# Side-chain substitutions in an antibody against a Methanoregula response regulator

A surface rich in charged and polar residues is already well served by water. An antibody that covers it must replace the displaced hydrogen bonds, accommodate the charges and find what nonpolar contact it can. This was the problem posed by a largely helical, arginine-rich site on a response regulator from Methanoregula sp.

Target sequence: MSTILLIDDNIYVVEVFLEMLRQGGYSASAAYGGEECLKILKNEVPDLILLDIMMEPMDGWETLEKIKGEITTAQIPVIMLTSKHVTPAEMEKYGKYIEDYVLKPVTNIQLCNVIEHVFQRQQSIQTSVDRAMRRGVHFGVAKEYAILSRSIDINKRFLNIFKTRYILDNSNIDTIDSIGRTLEKLDATLRFQKTRLQQIEEEIKVT

Starting antibody Fv: VH: EVQLVQSGAEVKKPGASVKVSCKASGYTFTNRLIYWVRQAPGQGLEWIGEIQPYDGYTNFNEKFKSRATLTVDTSTSTAYLELSSLRSEDTAVYYCARVSDTDYWGQGTLVTVSS VL: DIQMTQSPSSLSASVGDRVTITCKASQNIKSRLAWFQQKPGKAPKGLIRSADELESGVPSRFSGSGSGTDFTLTISSLQPEDFATYYCQQVYSDDSTFGQGTKVEIK

Folding the sequences together gives this model.
């Protein structure tokens, strides 16, 4: 049974999401702020963290930095689960440290699907790395495969988030231009990454 | 800490089958590939095959393909090698190993085939 | 299948000696070769993968080189704990094979 730690300072939000997670078959617990999260992580290591951004006095981004800055907790996958829309600057600064960015409100099914997608990504990548190493693929190549496969999936998810905002957002022209430039950058990055991944997959291939 | 603990020594007659177990602890069993190697007394190493618990992938040395079966039981975190139609030349120590940045090995299981 | 031939079959050496073991493949295996160490009564221990990539925790006196068909394991300054049998393994083909081994003995 996979263990999930939920971080949100709103007691009513926590109660709702803990019930959703338990109905989804997870062992779930909560912290009601960044400092409580860090204290819990000294004594237990969950399989995944769901992290809200809008918390005081330590917000979710600062909490993420502290989680990823400590060697014993840096490997824990983190999904942002929040009502705050991600900005291009936040994606650029923090995007490589998270597994997904999920907007509230979210259904029981949607939440469980996002969590399961992250677990399946991790297992699929590890399976490919193990086979590559058993076939004598250099560790650096196998490591690049893993990093790239993860990054492509995360960038696809950000692309979808910003596409939805670009189409549906009725903000001012400066915000729309910024999102448009972000979409172009993500698309170019994804094309480069996919091409490089194909090259690596051919190098891993035996016979 | 990662450990692979194998079943005890076996004595078998020619034509019988043997099933060697390899119980894993200290990691998530389904995440890592396991492979099997044997060594006849006074001889070198011989690769038998490998299994990926996550998706059931297997690959075998052609020499053993018709007689060897690799399985896993994820509820007990145990891998199994079954070798059928045993011959005296199958007398060997059988090892399991787990893939990692440094592979982890079981202690070995002696299988003796004699009439 | 791909035959792996080690040279020498055995050698005698003293602590501090430089030891070189070779492994020859019957066909091109690129760099898809591993080296193992085994002491009597013990399971094998991985040393090198991908012909030249040292496994984690293996002392830096061990090194590997080669590609294609000719491969070398070198121990730069032999230590008492290095007296063992050494095996190469090709992992290029689905039907992986070991060399016959090289026993390193105390002189």
């Amino acid at each position: 049974m996979s263990t999930i730690l939920l971080i949100d300072d709103n007691i009513y939000v926590v109660e709702v999401f803990l019930e959703m997670l338990r109905q989804g078959g997870y062992s779930a617990s909560a912290a009601y702020g960044g400092e409580e999260c860090l204290k819990i992580l000294k004594n237990e290591v969950p399989d995944l963290i769901l992290l809200d951004i809008m918390m005081e006095p330590m917000d979710g981004w600062e909490t993420l930095e502290k989680i990823k800055g400590e060697i014993t907790t840096a490997q824990i996958p983190v999904i942002m689960l929040t009502s705050k829309h991600v900005t291009p600057a936040e994606m650029e600064k923090y995007g490589k440290y998270i597994e997904d960015y999920v907007l509230k409100p979210v259904t029981n099914i949607q939440l469980c699907n996002v969590i399961e997608h992250v677990f399946q990504r991790q297992q699929s990548i590890q399976t490919s790395v193990d086979r590559a190493m058993r076939r004598g693929v250099h560790f650096g190549v196998a490591k690049e495969y893993a990093i790239l496969s993860r990054s492509i999936d995360i960038n696809k998810r950000f692309l979808n988030i910003f596409k939805t905002r670009y189409i549906l957002d009725n903000s001012n022209i400066d915000t729309i231009d910024s999102i448009g430039r972000t979409l172009e950058k993500l698309d170019a990055t994804l094309r480069f990454q996919k091409t490089r991944l194909q090259q690596i997959e051919e190098e891993i291939k035996v016979t | 800490e990662v450990q692979l603990v194998q079943s005890g020594a076996e004595v078998k007659k020619p034509g019988a089958s043997v099933k060697v177990s390899c119980k894993a602890s200290g990691y998530t069993f389904t995440n890592r590939l396991i492979y099997w190697v044997r060594q006849a007394p006074g001889q070198g190493l011989e690769w038998i095959g490998e299994i990926q618990p996550y998706d059931g992938y297997t690959n075998f040395n052609e020499k053993f393909k018709s007689r060897a079966t690799l399985t896993v039981d994820t509820s007990t975190s145990t891998a199994y090698l079954e070798l059928s139609s045993l011959r005296s030349e199958d007398t060997a120590v059988y090892y399991c190993a787990r893939v990692s940045d440094t592979d982890y090995w079981g202690q070995g299981t002696l299988v003796t085939v004699s009439s | 299948d791909i035959q792996m031939t080690q040279s020498p079959s055995s050698l005698s050496a003293s602590v501090g000696d430089r030891v070189t073991i070779t492994c020859k493949a019957s066909q091109n295996i690129k760099s898809r070769l591993a080296w193992f160490q085994q002491k009597p009564g013990k399971a094998p221990k991985g040393l090198i993968r991908s012909a030249d990539e040292l496994e984690s925790g293996v002392p830096s006196r061990f090194s590997g080189s080669g590609s294609g068909t000719d491969f070398t394991l070198t121990i730069s300054s032999l230590q008492p704990e290095d007296f063992a049998t050494y095996y190469c393994q090709q992992v290029y083909s689905d039907d992986s094979t070991f060399g016959q081994g090289t026993k390193v003995e105390i002189k």

All structures and outcomes here were computed from modelled interfaces, and none was measured. Antibody residues carry H: for the heavy chain or L: for the light chain, and target residues carry no prefix. Numbering is sequential along each chain. Each mutant was built on the baseline, the best design up to that point, and compared with it.

In the starting model, the heavy chain lay along the target helix from Gln123 to Arg134, with salt bridges from H:Arg32 to Asp130, H:Asp55 to Arg131 and H:Glu50 to Arg134. The light chain covered the end of that helix, the loop after it and part of the target's C-terminal region.

## H:Y54G and L:S31H

The first mutant combined H:Y54G and L:S31H, and the predicted verdict was a large loss. H:Tyr54, in CDR-H2, had rested against Gln123, while L:Ser31, in CDR-L1, had only grazed Gly136. The mutant could not be placed reliably on the target. Either removing the ring or adding bulk near Gly136 might have been responsible.

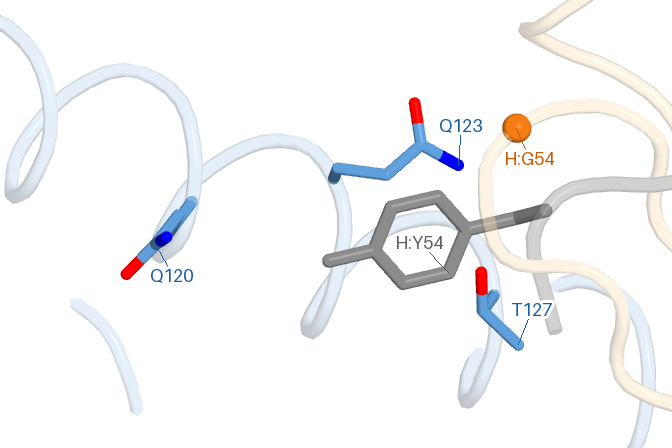
H:Y54G beside target Gln120, Gln123 and Thr127, with the old side chain gray, the new one orange and target residues blue. Each close-up shows one of several predicted models, with close polar atoms joined by dashes; the text follows the consensus of the predictions, so the two can differ.

## H:N59D

Given H:N59D, the antibody was expected to bind worse. H:Asn59, in CDR-H2, had brushed Arg135, and the aspartate formed a salt bridge with it. The contacts did not explain the loss, though stripping water from a carboxylate can cost more than an ion pair returns.

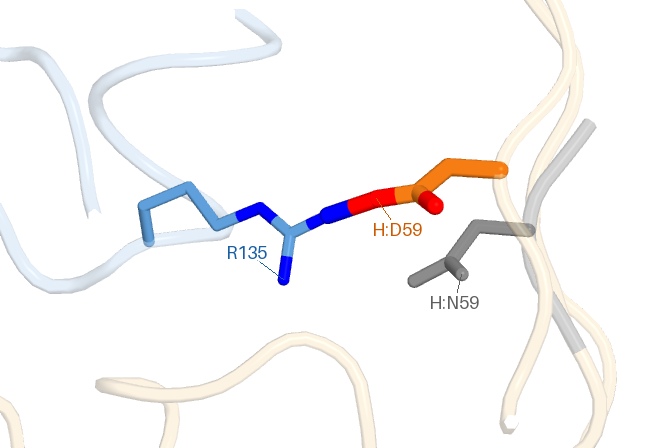
H:N59D beside target Arg135.

## L:Y92M and L:D94N

Against the baseline, L:Y92M with L:D94N was predicted to leave binding about unchanged. In CDR-L3, L:Tyr92 had skimmed Val206, and methionine skimmed both Val206 and Thr207. L:Asp94 had lightly touched Arg135, whereas asparagine held no lasting contact. Neither side chain appeared to contribute much in this pose, and the original pair stayed.

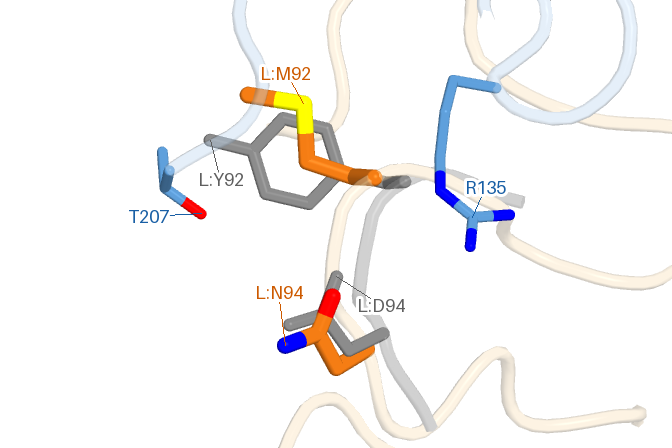
L:Y92M and L:D94N with target Arg135 and Thr207.

## H:N59D and L:E53A

Under H:N59D and L:E53A, predicted affinity fell sharply. L:Glu53, in CDR-L2, had lain against His138 and Phe139 and hydrogen-bonded to the Phe139 backbone, a bond that an alanine side chain cannot make. No dependable pose emerged. Since H:N59D alone had cost less, shortening the glutamate probably added to the damage.

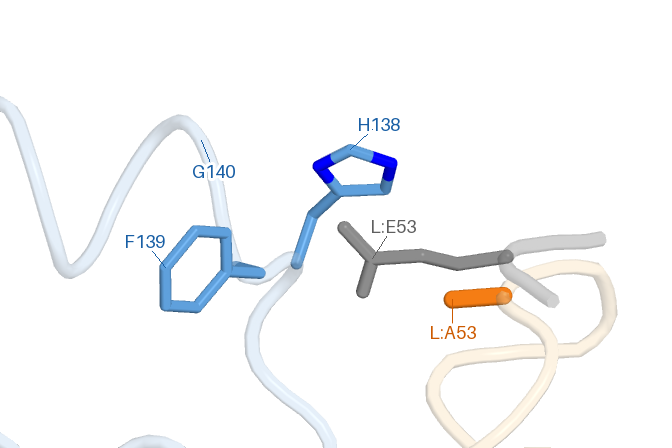
L:E53A beside target His138, Phe139 and Gly140.

## H:Y54H

With H:Y54H installed, the antibody was modelled as a far inferior binder. The tyrosine's contact with Gln123 gave way to an uncertain binding arrangement. This single substitution showed that the position mattered, and suggested that a smaller, more polar ring could not stand in for the phenol.

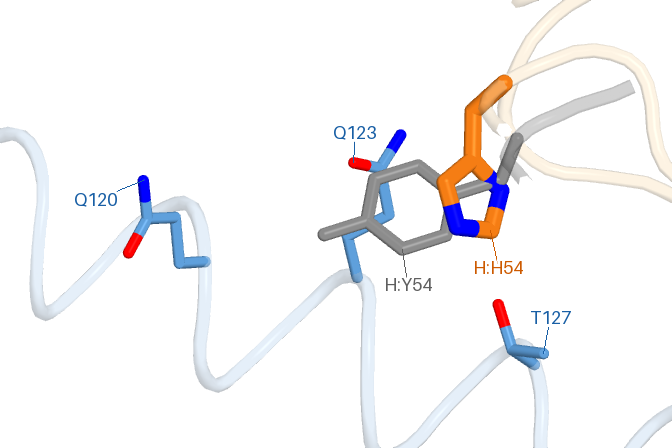
H:Y54H beside target Gln120, Gln123 and Thr127.

## L:R32N

The L:R32N mutant was expected to bind much less avidly than the baseline. L:Arg32, in CDR-L1, had lain against Gly136 and hydrogen-bonded to the backbone of Arg135 and Glu203, linking segments far apart in sequence. The mutant found no convincing pose. Asparagine can donate hydrogen bonds, but probably lacked the reach and positive charge that suited these carbonyls.

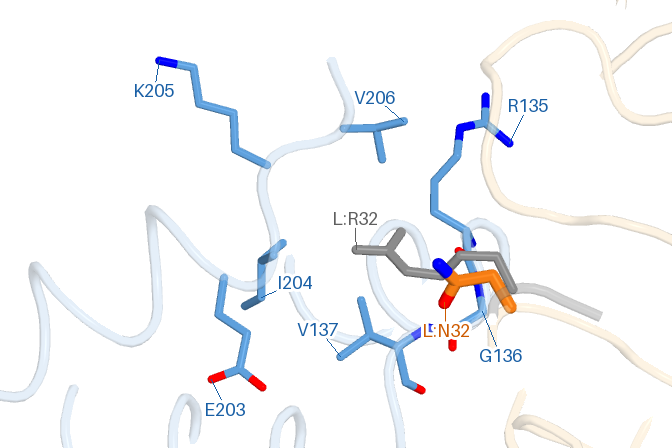
L:R32N, laid onto the earlier design's pose, with target Arg135, Gly136, Val137 and Glu203 to Val206.

## L:R32L and L:E53D

For L:R32L with L:E53D, the computed verdict was a large loss. Leucine had no side-chain donors for the backbone at Arg135 and Glu203, and aspartate kept the charge of L:Glu53 with less reach toward Phe139. The model settled on no clear complex, and the blame could not be divided between the substitutions.

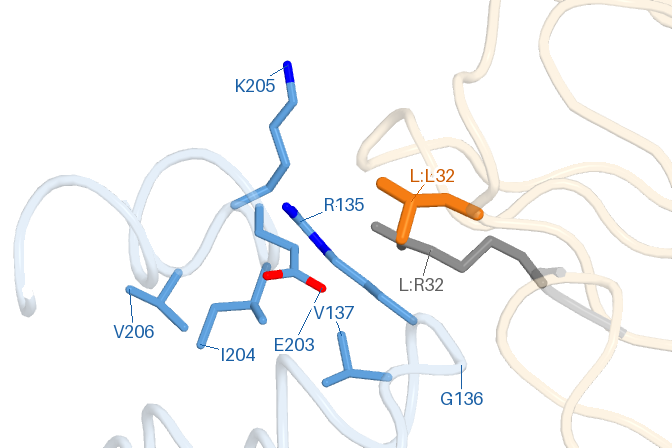
L:R32L with target Arg135, Gly136, Val137 and Glu203 to Val206.

## H:Y54F and H:Y57R

If given H:Y54F and H:Y57R, the antibody was predicted to bind worse. H:Phe54 kept the Gln123 contact and reached Gln120. Nearby in CDR-H2, H:Tyr57 had lain against Arg131, and its replacement brought positive charges together. Repulsion was a plausible cause, although the missing hydroxyl at H:54 could also have mattered. A new hydrogen bond from H:Arg32 to Gln126 and contact between H:Trp47 and Arg134 did not compensate.

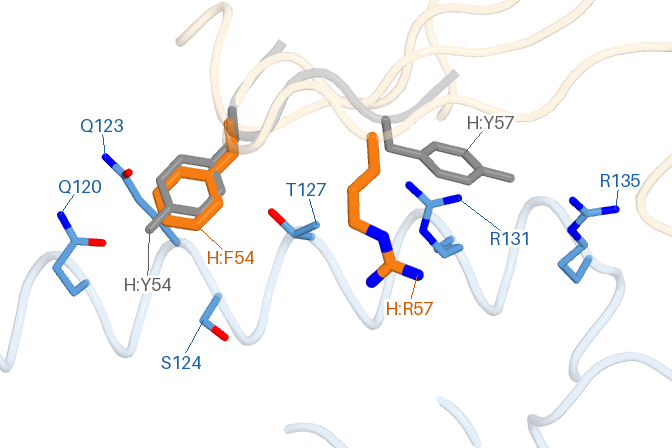
H:Y54F and H:Y57R with target Gln120, Gln123, Ser124, Thr127, Arg131 and Arg135.

## H:V99I

Against the baseline, H:V99I was predicted to make a better binder. H:Val99, in CDR-H3, had sat against Asp130 and Arg134. Isoleucine kept both contacts and also reached Met133, so its extra carbon probably added nonpolar contact while preserving the branched shape. This mutant became the baseline.

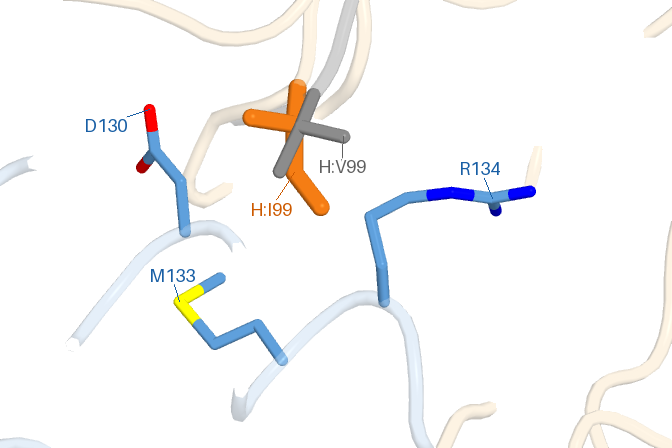
H:V99I beside target Asp130, Met133 and Arg134.

## L:D94R

Under L:D94R, computed affinity dropped steeply. In the updated baseline, L:Asp94 formed a salt bridge with Arg135, and the arginine mutant had no trustworthy pose. Neutral asparagine had been tolerated in an earlier double mutant, so adding a bulky positive group probably mattered more than losing the acid.

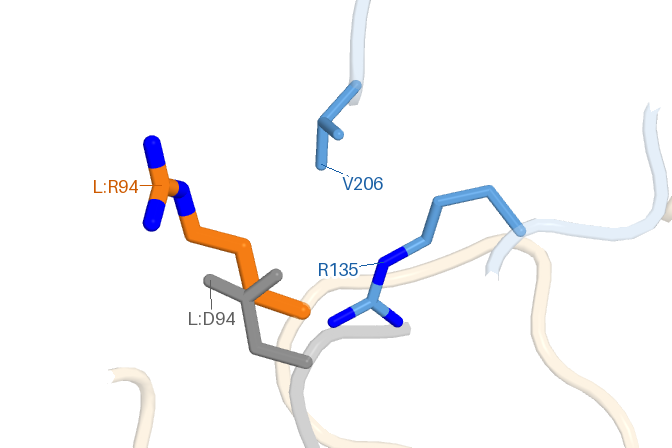
L:D94R beside target Arg135 and Val206.

## H:Y54W and L:D52E

With H:Y54W and L:D52E installed, the antibody was predicted to be a much inferior binder. H:Tyr54 had rested on Gln123, while L:Asp52, in CDR-L2, had only brushed His138. No reliable placement was found. The bulky indole was the likelier cause, given the earlier sensitivity of H:54, but this pair alone could not establish that.

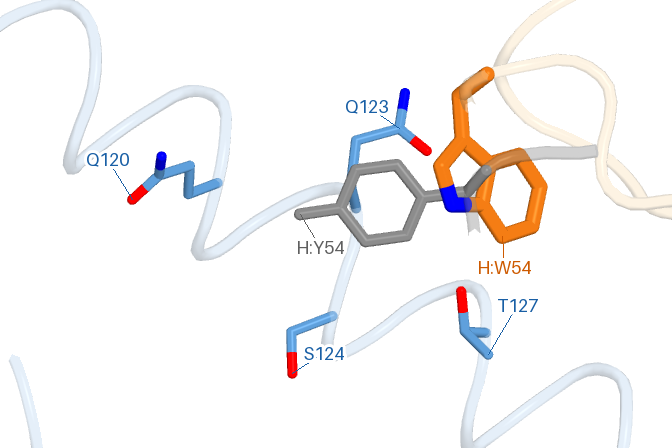
H:Y54W beside target Gln120, Gln123, Ser124 and Thr127.

## H:Y57I

The H:Y57I mutant was expected to bind less avidly than the baseline. Isoleucine still touched Arg131, and H:Trp47 gained contact with Arg134, but the backbone hydrogen bond between L:Val91 and Arg135 disappeared. An aromatic face can interact favorably with a guanidinium group, which may explain why an aliphatic side chain served less well.

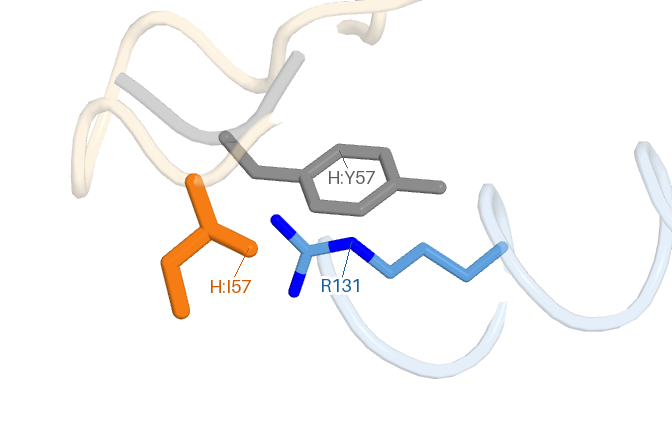
H:Y57I beside target Arg131.

## H:N31L

For H:N31L, the predicted verdict was neutral. H:Asn31, in CDR-H1, had grazed Gln123, Gln126 and Asp130, whereas leucine settled against Gln122, Gln123 and Gln126. The backbone hydrogen bond between L:Val91 and Arg135 was lost here too, perhaps offsetting the closer fit. Asparagine was kept.

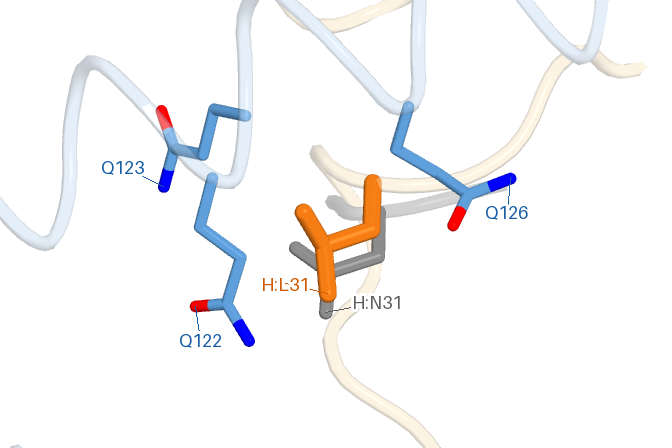
H:N31L beside target Gln122, Gln123 and Gln126.

## L:D52E

Given L:D52E alone, the antibody was expected to bind about as before. The longer acid gave up the faint His138 contact, while L:Tyr92 gained contact with Thr207. The baseline stayed, and the result pointed to tryptophan as the main problem in the earlier pairing with H:Y54W.

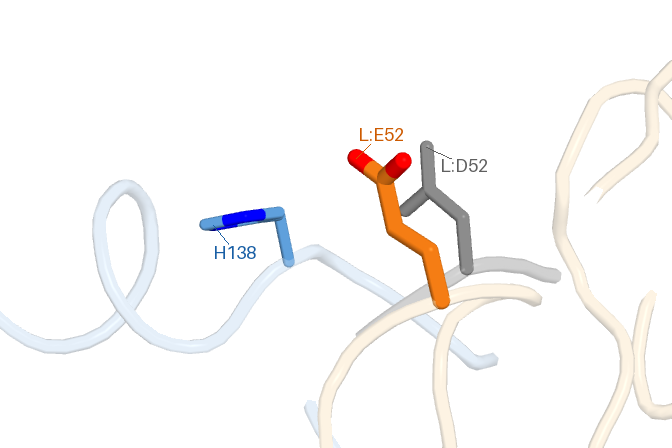
L:D52E beside target His138.

## L:R32G

Against the baseline, L:R32G was predicted to leave a far poorer binder. Glycine removed the side chain that had touched Gly136 and bonded to the backbone of Arg135 and Glu203, and no credible pose remained. Together with the asparagine result, this suggested a need for arginine's long, charged hydrogen-bond donor.

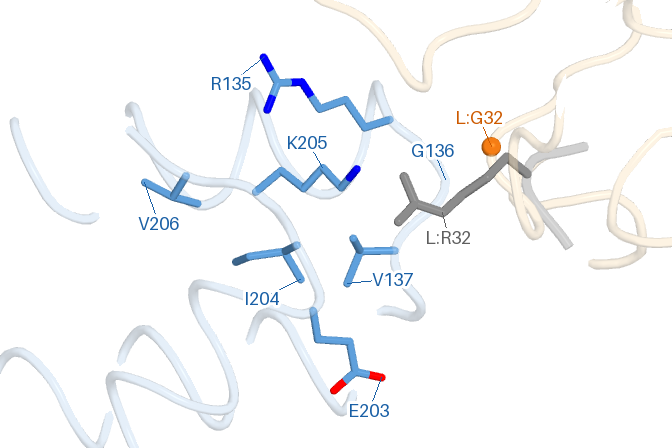
L:R32G with target Arg135, Gly136, Val137 and Glu203 to Val206.

## L:Y92F

Under L:Y92F, predicted affinity hardly moved. In this baseline L:Tyr92 hydrogen-bonded to Arg135 through its own backbone, and phenylalanine preserved that bond. H:Asn31 also gained contact with Gln123. The hydroxyl thus seemed dispensable, consistent with the earlier tolerance of methionine, and the substitution was not carried forward.

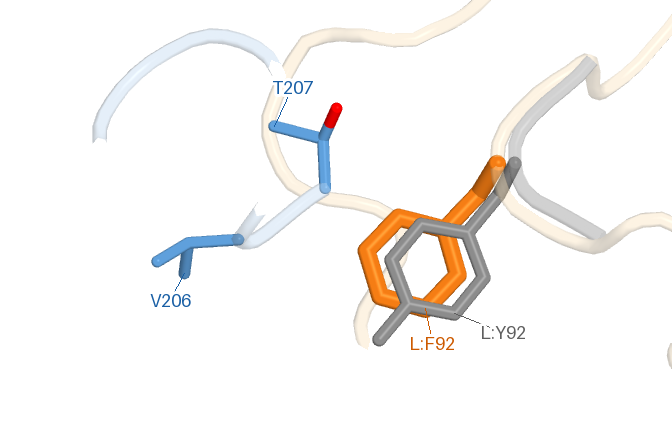
L:Y92F beside target Val206 and Thr207.

## H:F29N and H:Y35L

With H:F29N and H:Y35L installed, the antibody was modelled as a superior binder. In CDR-H1, H:Phe29 had made no lasting target contact, whereas asparagine hydrogen-bonded to Gln123. Leucine at H:35 kept the tyrosine's contact with Arg134.

Around them, H:Asn31 gained side-chain contact and a backbone hydrogen bond with Gln123, and H:Glu50 closed against Arg134, while H:Arg32 and H:Ile99 lost their packing with Asp130. The loop may have reseated along the helix, but neither substitution was tested alone. Both were carried forward.

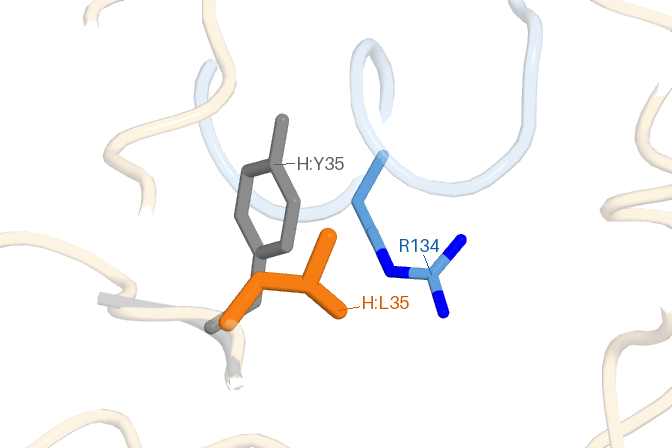
H:Y35L beside target Arg134.

## The resulting design

The best design carried H:F29N, H:Y35L and H:V99I. It was predicted to bind far better than the starting antibody, with a confidently modelled interface.

Final sequence: VH: EVQLVQSGAEVKKPGASVKVSCKASGYTNTNRLILWVRQAPGQGLEWIGEIQPYDGYTNFNEKFKSRATLTVDTSTSTAYLELSSLRSEDTAVYYCARISDTDYWGQGTLVTVSS VL: DIQMTQSPSSLSASVGDRVTITCKASQNIKSRLAWFQQKPGKAPKGLIRSADELESGVPSRFSGSGSGTDFTLTISSLQPEDFATYYCQQVYSDDSTFGQGTKVEIK

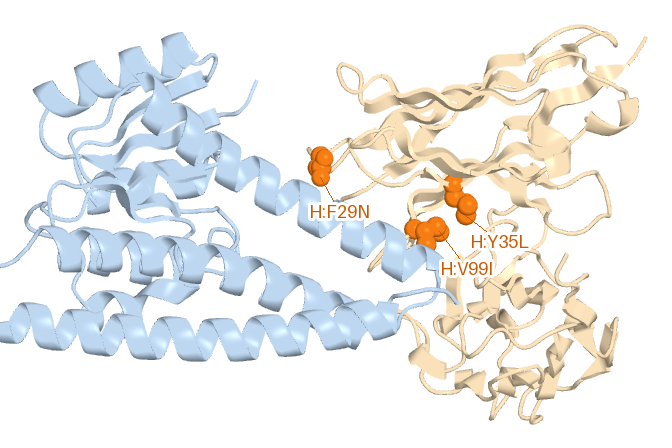
The whole final complex, with the target pale blue, the antibody pale orange and side chains that differ from the start as orange spheres.

## What this target wants from a binder

Along the helix, the predictions favored tyrosine at H:54, which in the final model hydrogen-bonded to Gln120 and covered Gln123, Ser124 and Thr127. They also favored tyrosine at H:57 against Arg131, isoleucine over valine at H:99, and the pairing of a polar H:Asn29 near Gln123 with an aliphatic H:Leu35 near Arg134.

At the adjoining loop, they favored arginine at L:32, bonding to the backbone of Arg135 and Glu203 to Lys205. Glutamate at L:53 also appeared preferred beside His138 and Phe139, though it was only changed in combination. H:31, L:52 and L:92 tolerated the replacements tried.

The final model paired H:Arg32 with Asp130, H:Asp55 with Arg131, H:Glu50 with Arg134 and L:Asp94 with Arg135, although the first three of these antibody residues were never varied. The predictions argued against shortening L:Arg32, resizing the ring at H:54, placing positive charge beside the target's arginines, or assuming that another salt bridge, such as the one from H:N59D, would help.